Client: My target is a bacterial UPF0033 domain-containing protein, possibly just one domain of it: MSSDRIVDARGLSCPQPVLMTRRALEESGDLPLTVLVSTVTSRENVIRFGTSKGLKVSFEETPEGDFRVTFSR

My starting binder is an antibody Fv: VH: QVQLVQSGAEVKKPGSSVKVSCKASGYTSTFGAFNWVRQAPGQGLEYLGIIRLSNGRTNYNEKFKGRVTITADKSTSTAYMELSSLRSEDTAVYYCARIDIIDIPKLTYTIVWGQGTMVTVSS VL: DVVMTQSPLSLPVTLGQPASISCRSSQSLLDSLGDNLLYWFQQRPGQSPRRLIYQGSNRYSGVPDRFSGSGSGTDFTLKISRVEAEDVGVYYCMQIRHRLSTFGQGTKLEIK

Modelled complex:
């Protein structure tokens, strides 16, 4: 049984959240992939990146006030 | 051992302001969020707002119409809540509570409460 | 805002007997990972809130095993298998799934 894959990019600014996300996808195509980011800008950039790769993308605000962006097929 | 320690009790006159502090110790993360909650005598818990340590982002209960300001000093791991234009109905115990993730792979969120700060608004 | 409704609001219990407290939310408290962001707290007379249950059903360290949480989505229950004198106080549910966080009204547990 596999756990969800998590990329923790909280507190990081452009371009790091997208770069970390890209690296995670290059290391493995397994989904779902979840990315934690701290700003609306990072959230939008990660969403755009996943969408550009043809993935389904959703997000939600976390209890700490960060964002969790989830990629799926 | 994680804990939250709040500043001491305060007695204030109507129309003034109060600023309550909440210092976190024993935490290894700077990504937690401080929540402020109050409890008037004999009443339930009422949420005031939240601040995220990592970037200072806040959300407030609109019921207070801009009378509440929440700030944080990341270098001292301390959050502050200031309530202005005090009225007698603001008499309450004010609590801070901190939300943190304790297990990144599982994204487990826990909450720790401070001891509370009594604020009395009277002449 | 997400409304949290507790029942009963007053709960007299005989020592050694079980107690059960319901908490219902107006919206689902499940997050995208399938976890319920619902928390239970105890407040003894004159004291600050004491954490009991995180994420619907998990006890915090140091909480006696007579306390248990269950439920999912919108309906949650806190149970005490055998009420002790030290359990007197007010019990609150709290959601942190939706901004802003909200509390139930509280359930006052008393020994009769």
């Amino acid at each position: 049984m596999s756990s969800d894959r998590i990329v923790d990019a909280r507190g990081l600014s452009c371009p790091q959240p997208v770069l970390m996300t890209r690296r995670a996808l290059e290391e493995s195509g397994d989904l779902p992939l979840t990315v934690l980011v701290s700003t609306v800008t990072s959230r939008e950039n990660v969403i755009r990146f996943g969408t550009s790769k043809g993935l389904k993308v959703s997000f939600e605000e976390t209890p700490e006030g960060d964002f969790r962006v989830t990629f799926s097929r | 051992q994680v804990q939250l320690v709040q500043s001491g009790a305060e007695v204030k006159k109507p129309g003034s302001s109060v600023k309550v502090s909440c210092k976190a110790s024993g935490y290894t993360s700077t990504f937690g969020a401080f929540n402020w909650v109050r409890q008037a005598p004999g009443q339930g818990l009422e949420y005031l707002g939240i601040i995220r340590l990592s970037n200072g982002r806040t959300n407030y209960n609109e019921k207070f119409k801009g009378r509440v300001t929440i700030t944080a000093d990341k270098s001292t791991s301390t959050a502050y809540m200031e309530l202005s234009s005090l009225r007698s109905e603001d008499t309450a115990v004010y609590y801070c509570a901190r939300i943190d993730i304790i297990d990144i792979p599982k994204l487990t969120y826990t909450i720790v409460w401070g001891q509370g700060t009594m604020v009395t608004v009277s002449s | 805002d997400v409304v949290m409704t507790q029942s009963p609001l007053s709960l007299p219990v005989t020592l050694g007997q079980p107690a059960s407290i319901s908490c219902r939310s107006s919206q689902s408290l499940l997050d995208s990972l399938g976890d319920n962001l619902l928390y239970w707290f105890q407040q003894r007379p004159g004291q600050s809130p004491r954490r009991l249950i995180y994420q619907g059903s998990n006890r915090y360290s140091g909480v006696p095993d007579r306390f248990s949480g269950s439920g999912s989505g919108t309906d949650f229950t806190l149970k005490i298998s055998r009420v002790e004198a030290e359990d007197v106080g007010v019990y609150y549910c709290m959601q942190i799934r939706h901004r802003l966080s909200t509390f139930g009204q509280g359930t006052k547990l008393e020994i009769k």

Where does it sit?

Consultant: It covers an acidic hairpin running from E60 through P63 and E64 to R68, a neighboring hydrophobic patch at I6 and L36, and the R10 loop. All structures and outcomes here are computed, not measured. H: and L: mark the binder's heavy and light chains, each numbered sequentially rather than by an antibody scheme; target residues have no prefix. The baseline is the best design so far.

Client: Is H:I101L harmful or helpful to the complex?

Consultant: Helpful, by prediction, so it becomes the baseline. This CDR-H3 residue keeps its backbone hydrogen bond to E64 but stops packing against it. The contacts don't explain the gain.

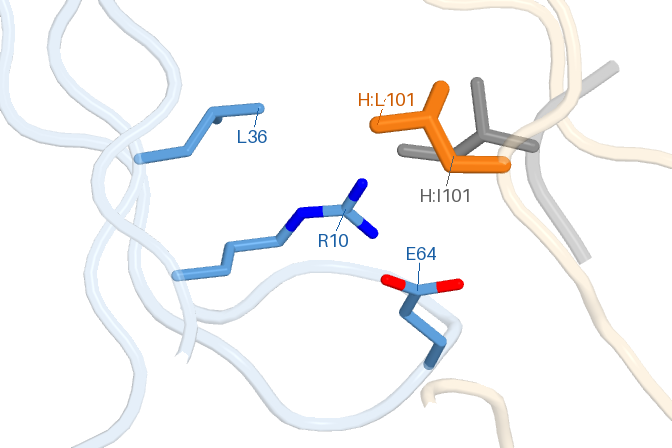
H:I101L near R10, L36 and E64, with the old side chain gray, the new one orange and target residues blue. Only one of the repeated predictions is pictured each time, with dashes for its possible hydrogen bonds; the discussion ignores those that don't recur across predictions.

Client: I need a binder at least as good as the baseline. Does H:L101D/L:D31H clear that bar?

Consultant: No, it is predicted to fall far short, with no reliable binding pose. It puts an acid near E64 and removes the CDR-L1 acid that pairs with R68. Either could hurt.

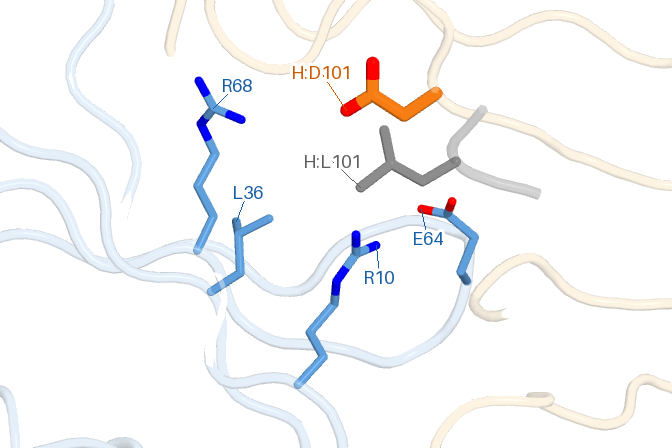
H:L101D with R10, L36, E64 and R68.

Client: Is H:K106N/H:Y109M/L:D31Q worse at binding than the baseline?

Consultant: Yes, it is predicted to be worse, and its placement is uncertain. In the baseline, H:K106 only grazes S2, whereas H:Y109 lies against T62, P63 and E64 and hydrogen-bonds to R68. Losing that ring or the L:D31 salt bridge may matter, though no substitution is isolated.

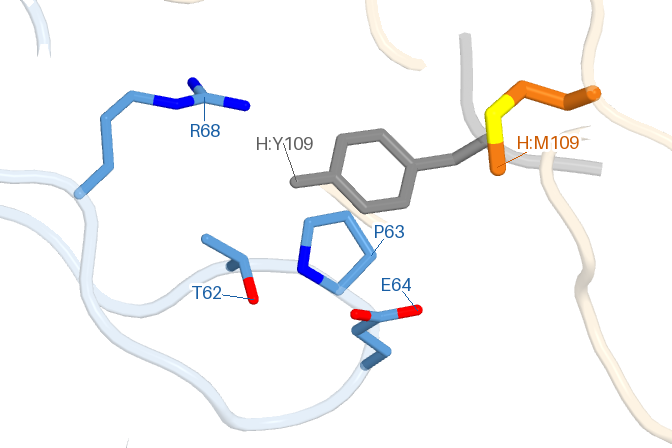
H:Y109M laid onto the baseline pose, beside T62, P63, E64 and R68.

Client: Does H:I104V improve binding, or is it a liability?

Consultant: Neither; it is modelled as neutral, and the baseline stays. Both side chains reach from CDR-H3 to I6 and D8, so the extra carbon seems dispensable.

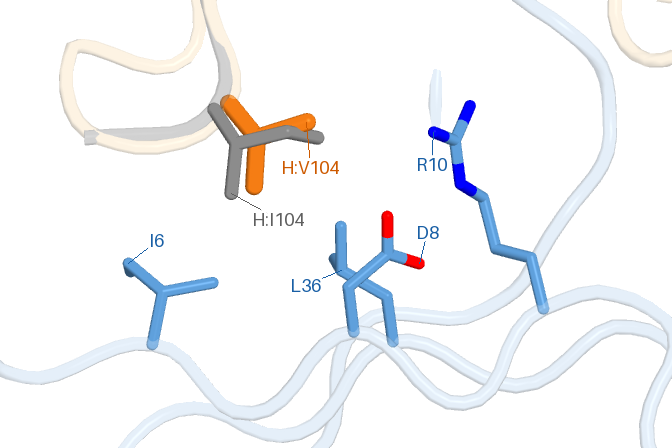
H:I104V with I6, D8 and L36.

Client: Does H:I104R harm or help the complex?

Consultant: It harms it in the prediction, and no dependable pose emerges. A long, charged side chain probably suits hydrophobic I6 poorly, even with D8 nearby.

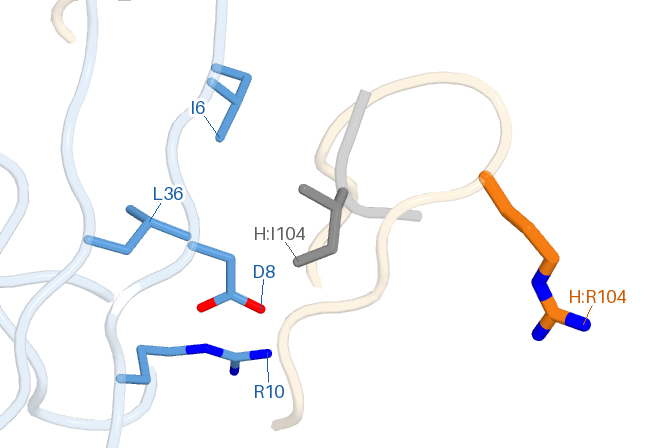
H:I104R laid onto the baseline pose, near I6, D8 and R10.

Client: Does H:I50Y/L:R99Y at least match the baseline?

Consultant: No, its predicted binding falls short. In CDR-H2, H:Y50 merely trades a glancing contact with P63 for one with E61. In CDR-L3, L:Y99 loses arginine's salt bridge to E61 and hydrogen bond to the T62 backbone, plausibly the larger cost. H:F31 also loses contact with G11, and H:S54 its bond to D66.

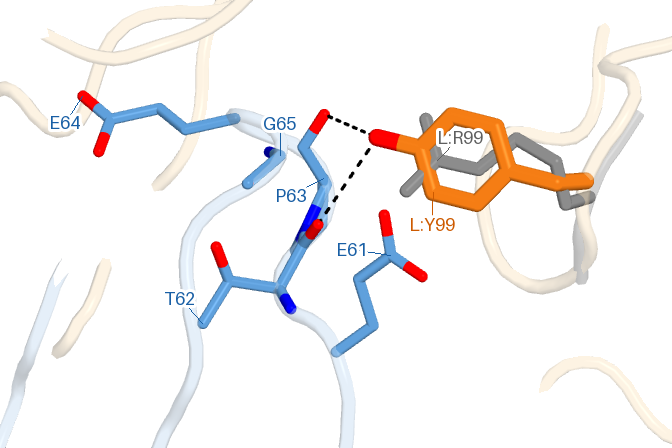
L:R99Y beside the stretch from E61 to G65.

Client: Does H:F31Y/H:I99F bind less well than the baseline?

Consultant: Yes, it is expected to, and it cannot be placed with confidence. H:F31 in CDR-H1 normally rests on R10 and G11, and H:I99 in CDR-H3 on P63. Both replacements are larger, so crowding is possible at either spot.

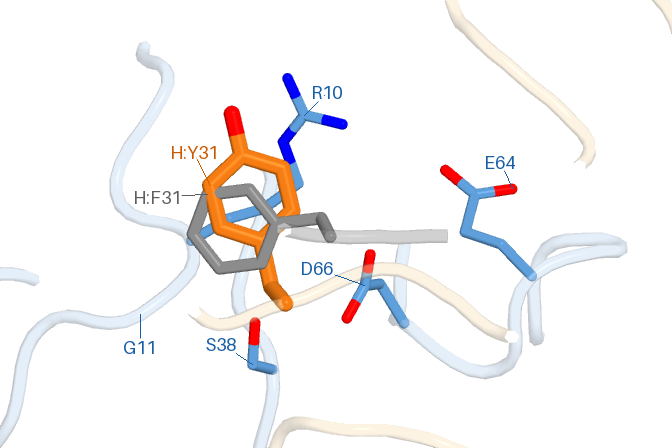
H:F31Y with R10, G11 and S38.

Client: Is H:L101P/H:Y109W an improvement or a liability?

Consultant: A large predicted liability, leaving no trustworthy pose. Proline lacks a backbone NH and restricts the loop, which could break the bond to E64. Tryptophan may also be too bulky for tyrosine's place on the hairpin.

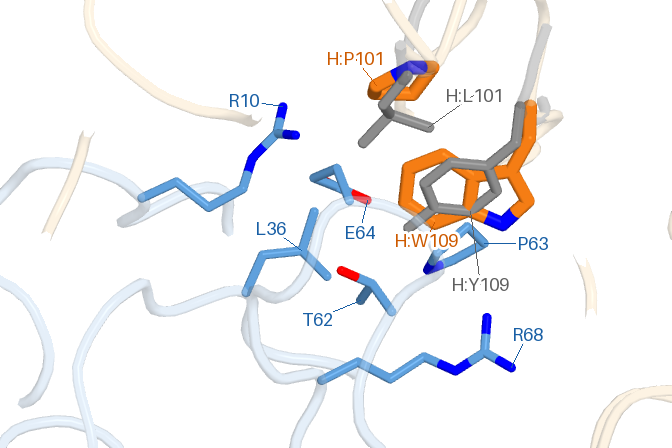
H:L101P/H:Y109W with T62, P63, E64 and R68.

Client: Is H:P105G harmful or helpful?

Consultant: Neither; it computes as roughly neutral and is not kept. Proline and glycine both just brush the target's N-terminal segment, so this CDR-H3 position seems peripheral. H:F31 loses its G11 contact without evident cost.

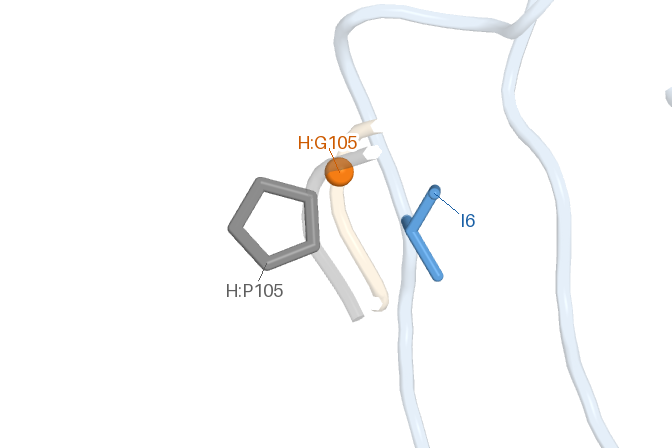
H:P105G near I6.

Client: Is H:K106L at least as good as the baseline?

Consultant: No, it is predicted to fall short. Lysine skims S2, leucine makes no lasting contact, and L:R99 loses its bond to the T62 backbone. The cause may be indirect, perhaps altered loop shape or less positive charge near an acidic site.

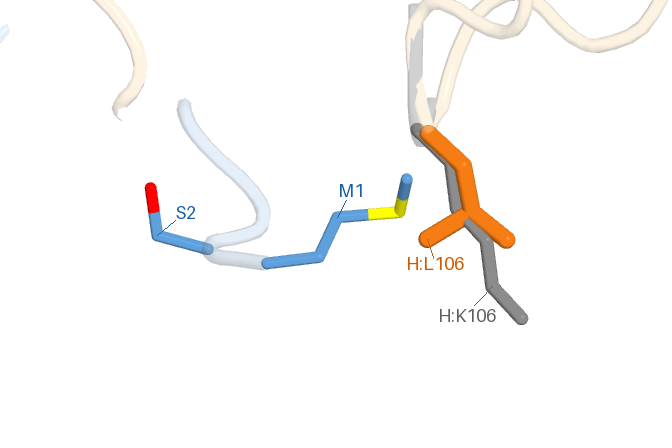
H:K106L with M1 and S2.

Client: Is H:P105V worse at binding than the baseline?

Consultant: No, it is equivalent in the model, so the baseline stands. Valine gives up proline's faint contacts, and the hydrogen bonds from H:Y109 to R68 and L:R99 to T62 disappear. Neither bond appears essential.

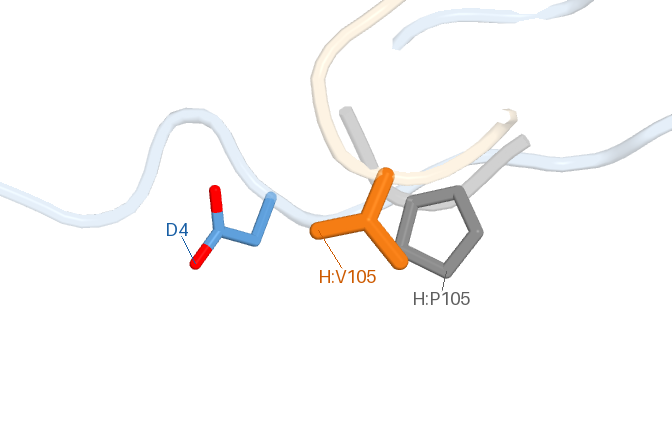
H:P105V near D4.

Client: Does L:S32D/L:R97L improve binding, or is it a liability?

Consultant: It's a severe predicted liability, with the pose unresolved. Both original residues hold E60, L:S32 through hydrogen bonds and L:R97 through a salt bridge. Removing the positive partner while adding an acid may leave repulsion uncompensated, but this pair cannot apportion the blame.

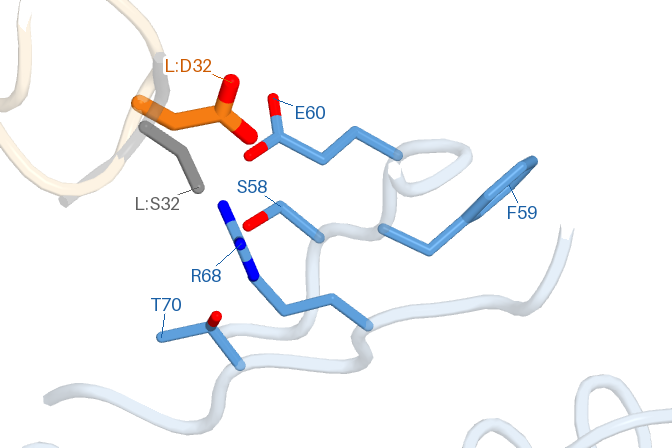
L:S32D laid onto the baseline pose, near E60 and R68.

Client: Does H:I99N/L:L33F/L:R99N harm or help the complex?

Consultant: It is predicted to harm it greatly, and no convincing pose forms. It replaces a hydrophobic contact on P63 with a polar group, enlarges the residue against R68 and removes a charge partner of E61. Both designs replacing L:R99 do poorly, though neither tests it alone.

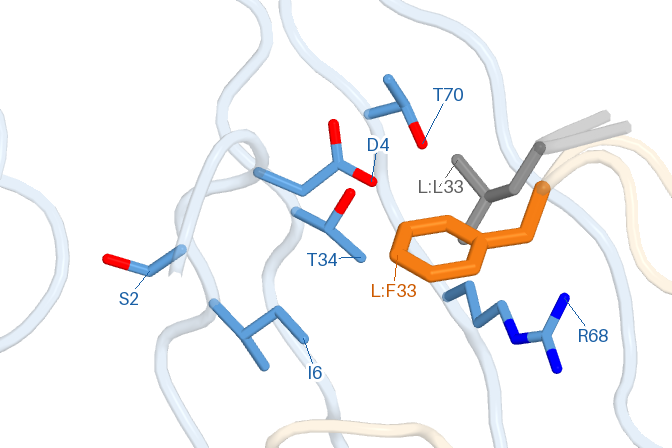
L:L33F with D4, I6, T34 and R68.

Client: Does H:L107F clear the bar set by the baseline?

Consultant: Yes, and it is predicted to surpass it, becoming the new baseline. Leucine covers I6 and L36; phenylalanine also reaches R68. The broader ring probably fills this patch better, and aromatic faces sit well against arginine. Elsewhere, H:R52 gains a hydrogen bond to the E64 backbone, while those from H:S54 to D66 and H:Y109 to R68 go.

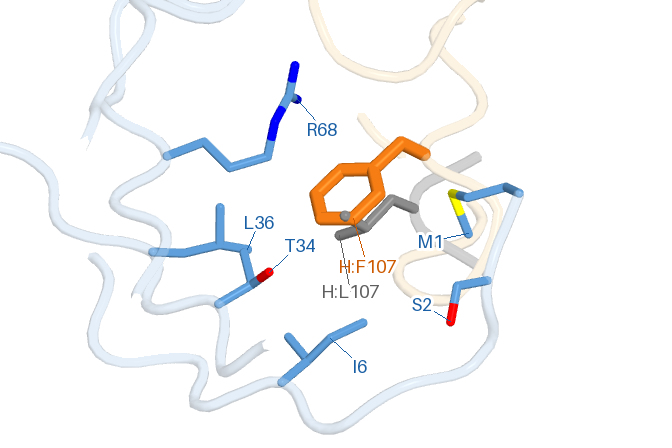
H:L107F with I6, L36 and R68.

Client: Is L:L33V/L:D35N worse at binding than that baseline?

Consultant: No, it is predicted to be better, and both substitutions carry forward. Valine still lies against R68, and L:S32 gains a hydrogen bond to that arginine. Neither L:D35 nor L:N35 holds a steady target contact. The smaller side chain may let CDR-L1 settle, or shedding an acid may help.

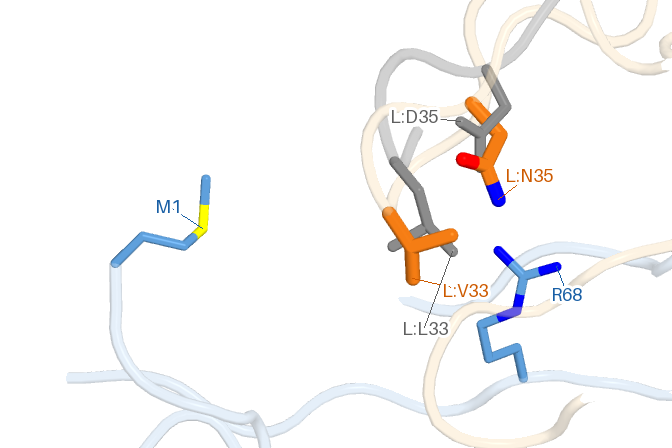
L:L33V/L:D35N with M1 and R68.

Client: Is H:D100E an improvement or a liability?

Consultant: Neither; it is neutral by prediction and is not adopted. Aspartate sits close to the like-charged E64, whereas glutamate only grazes it but remains negative. The bond from L:S32 to R68 is lost, perhaps offsetting any relief.

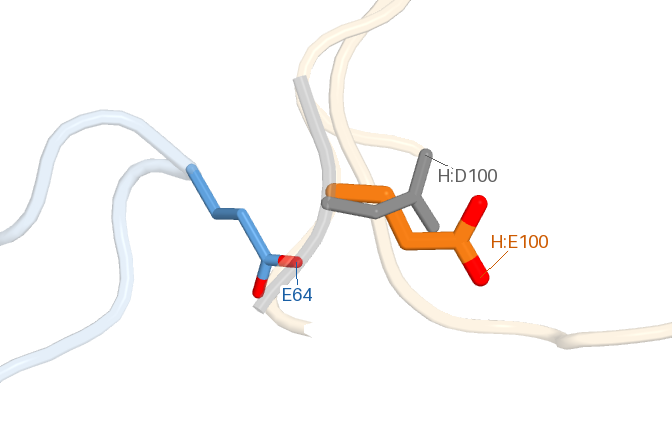
H:D100E beside E64.

Client: Is L:S32G harmful or helpful?

Consultant: Neither; the computed result is about the same, so serine stays. Glycine loses the side-chain bonds to E60 and R68 but keeps the backbone bond to E60, suggesting the hydroxyl adds little.

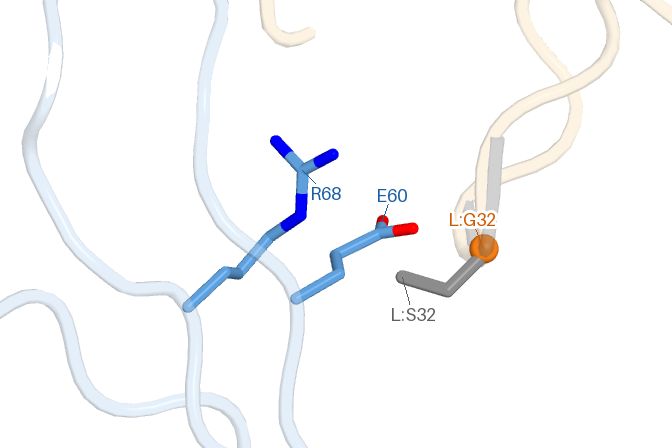
L:S32G with E60 and R68.

Client: Is H:D100S/H:I104M/L:S32D at least as good as the baseline?

Consultant: Yes, it is predicted to surpass it, and all three substitutions are kept. H:S100 removes a negative charge beside E64. H:M104 spans I6, D8 and L36, where the baseline's isoleucine covers only I6. L:D32 keeps the backbone bond to E60 and forms a salt bridge with R68, despite lying against E60's like charge. In CDR-H2, H:S54 regains D66, and H:N55 replaces H:R57 in bonding to the G65 backbone. No single substitution can take the credit, but L:S32D is evidently tolerable here, with L:R97 present.

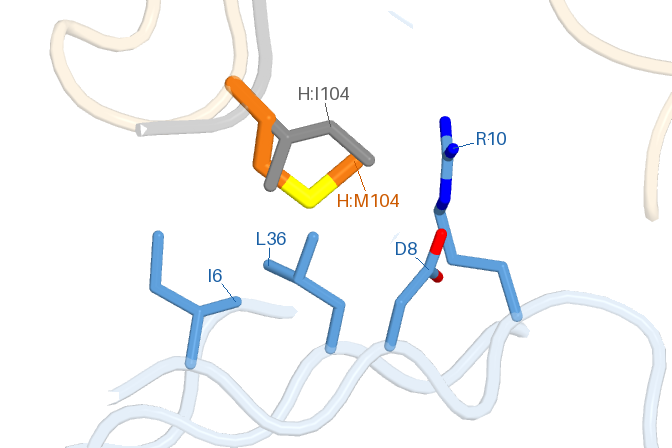
H:I104M with I6, D8 and L36.

Client: Which design is best overall?

Consultant: That one, predicted to bind far better than the start, with a confidently modelled interface. It carries H:D100S/H:I101L/H:I104M/H:L107F and L:S32D/L:L33V/L:D35N.

Its sequence is: VH: QVQLVQSGAEVKKPGSSVKVSCKASGYTSTFGAFNWVRQAPGQGLEYLGIIRLSNGRTNYNEKFKGRVTITADKSTSTAYMELSSLRSEDTAVYYCARISLIDMPKFTYTIVWGQGTMVTVSS VL: DVVMTQSPLSLPVTLGQPASISCRSSQSLLDDVGNNLLYWFQQRPGQSPRRLIYQGSNRYSGVPDRFSGSGSGTDFTLKISRVEAEDVGVYYCMQIRHRLSTFGQGTKLEIK

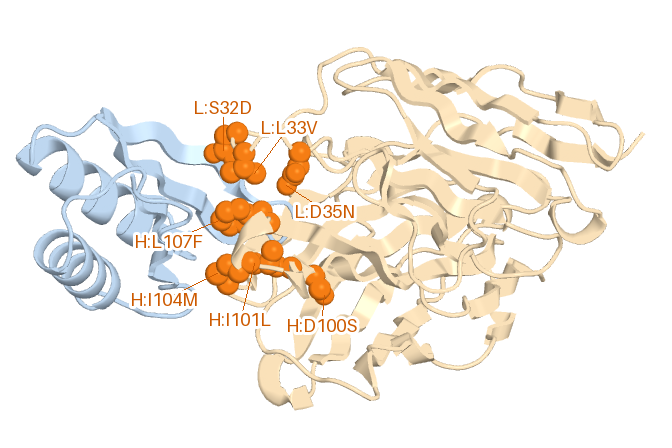
The final complex, with the target pale blue, the binder pale orange and side chains that differ from the start as orange spheres.

Client: What does this target want from a binder?

Consultant: The predictions favor hydrophobic cover over I6 and L36, with phenylalanine at H:107 and a nonpolar side chain at H:104. Around P63 they favor keeping the packing of H:I99, H:Y109, L:L37 and L:I96, with leucine at H:101 holding E64 through its backbone. Only H:I101L and H:L107F show gains on their own; the other gains come in combinations.

They also favor matching charges locally: L:R97 against E60, L:R99 and H:R52 against E61, and acids at L:31 and L:32 against R68, with a compact L:V33 alongside. A small neutral residue at H:100 appears to suit E64, while H:105 tolerates both glycine and valine.

They disfavor arginine at H:104 and leucine in place of H:K106. With less certainty, because those substitutions come in groups, they also disfavor aspartate or proline at H:101, replacing H:I99, H:Y109 or L:D31, and giving up either CDR-L3 arginine.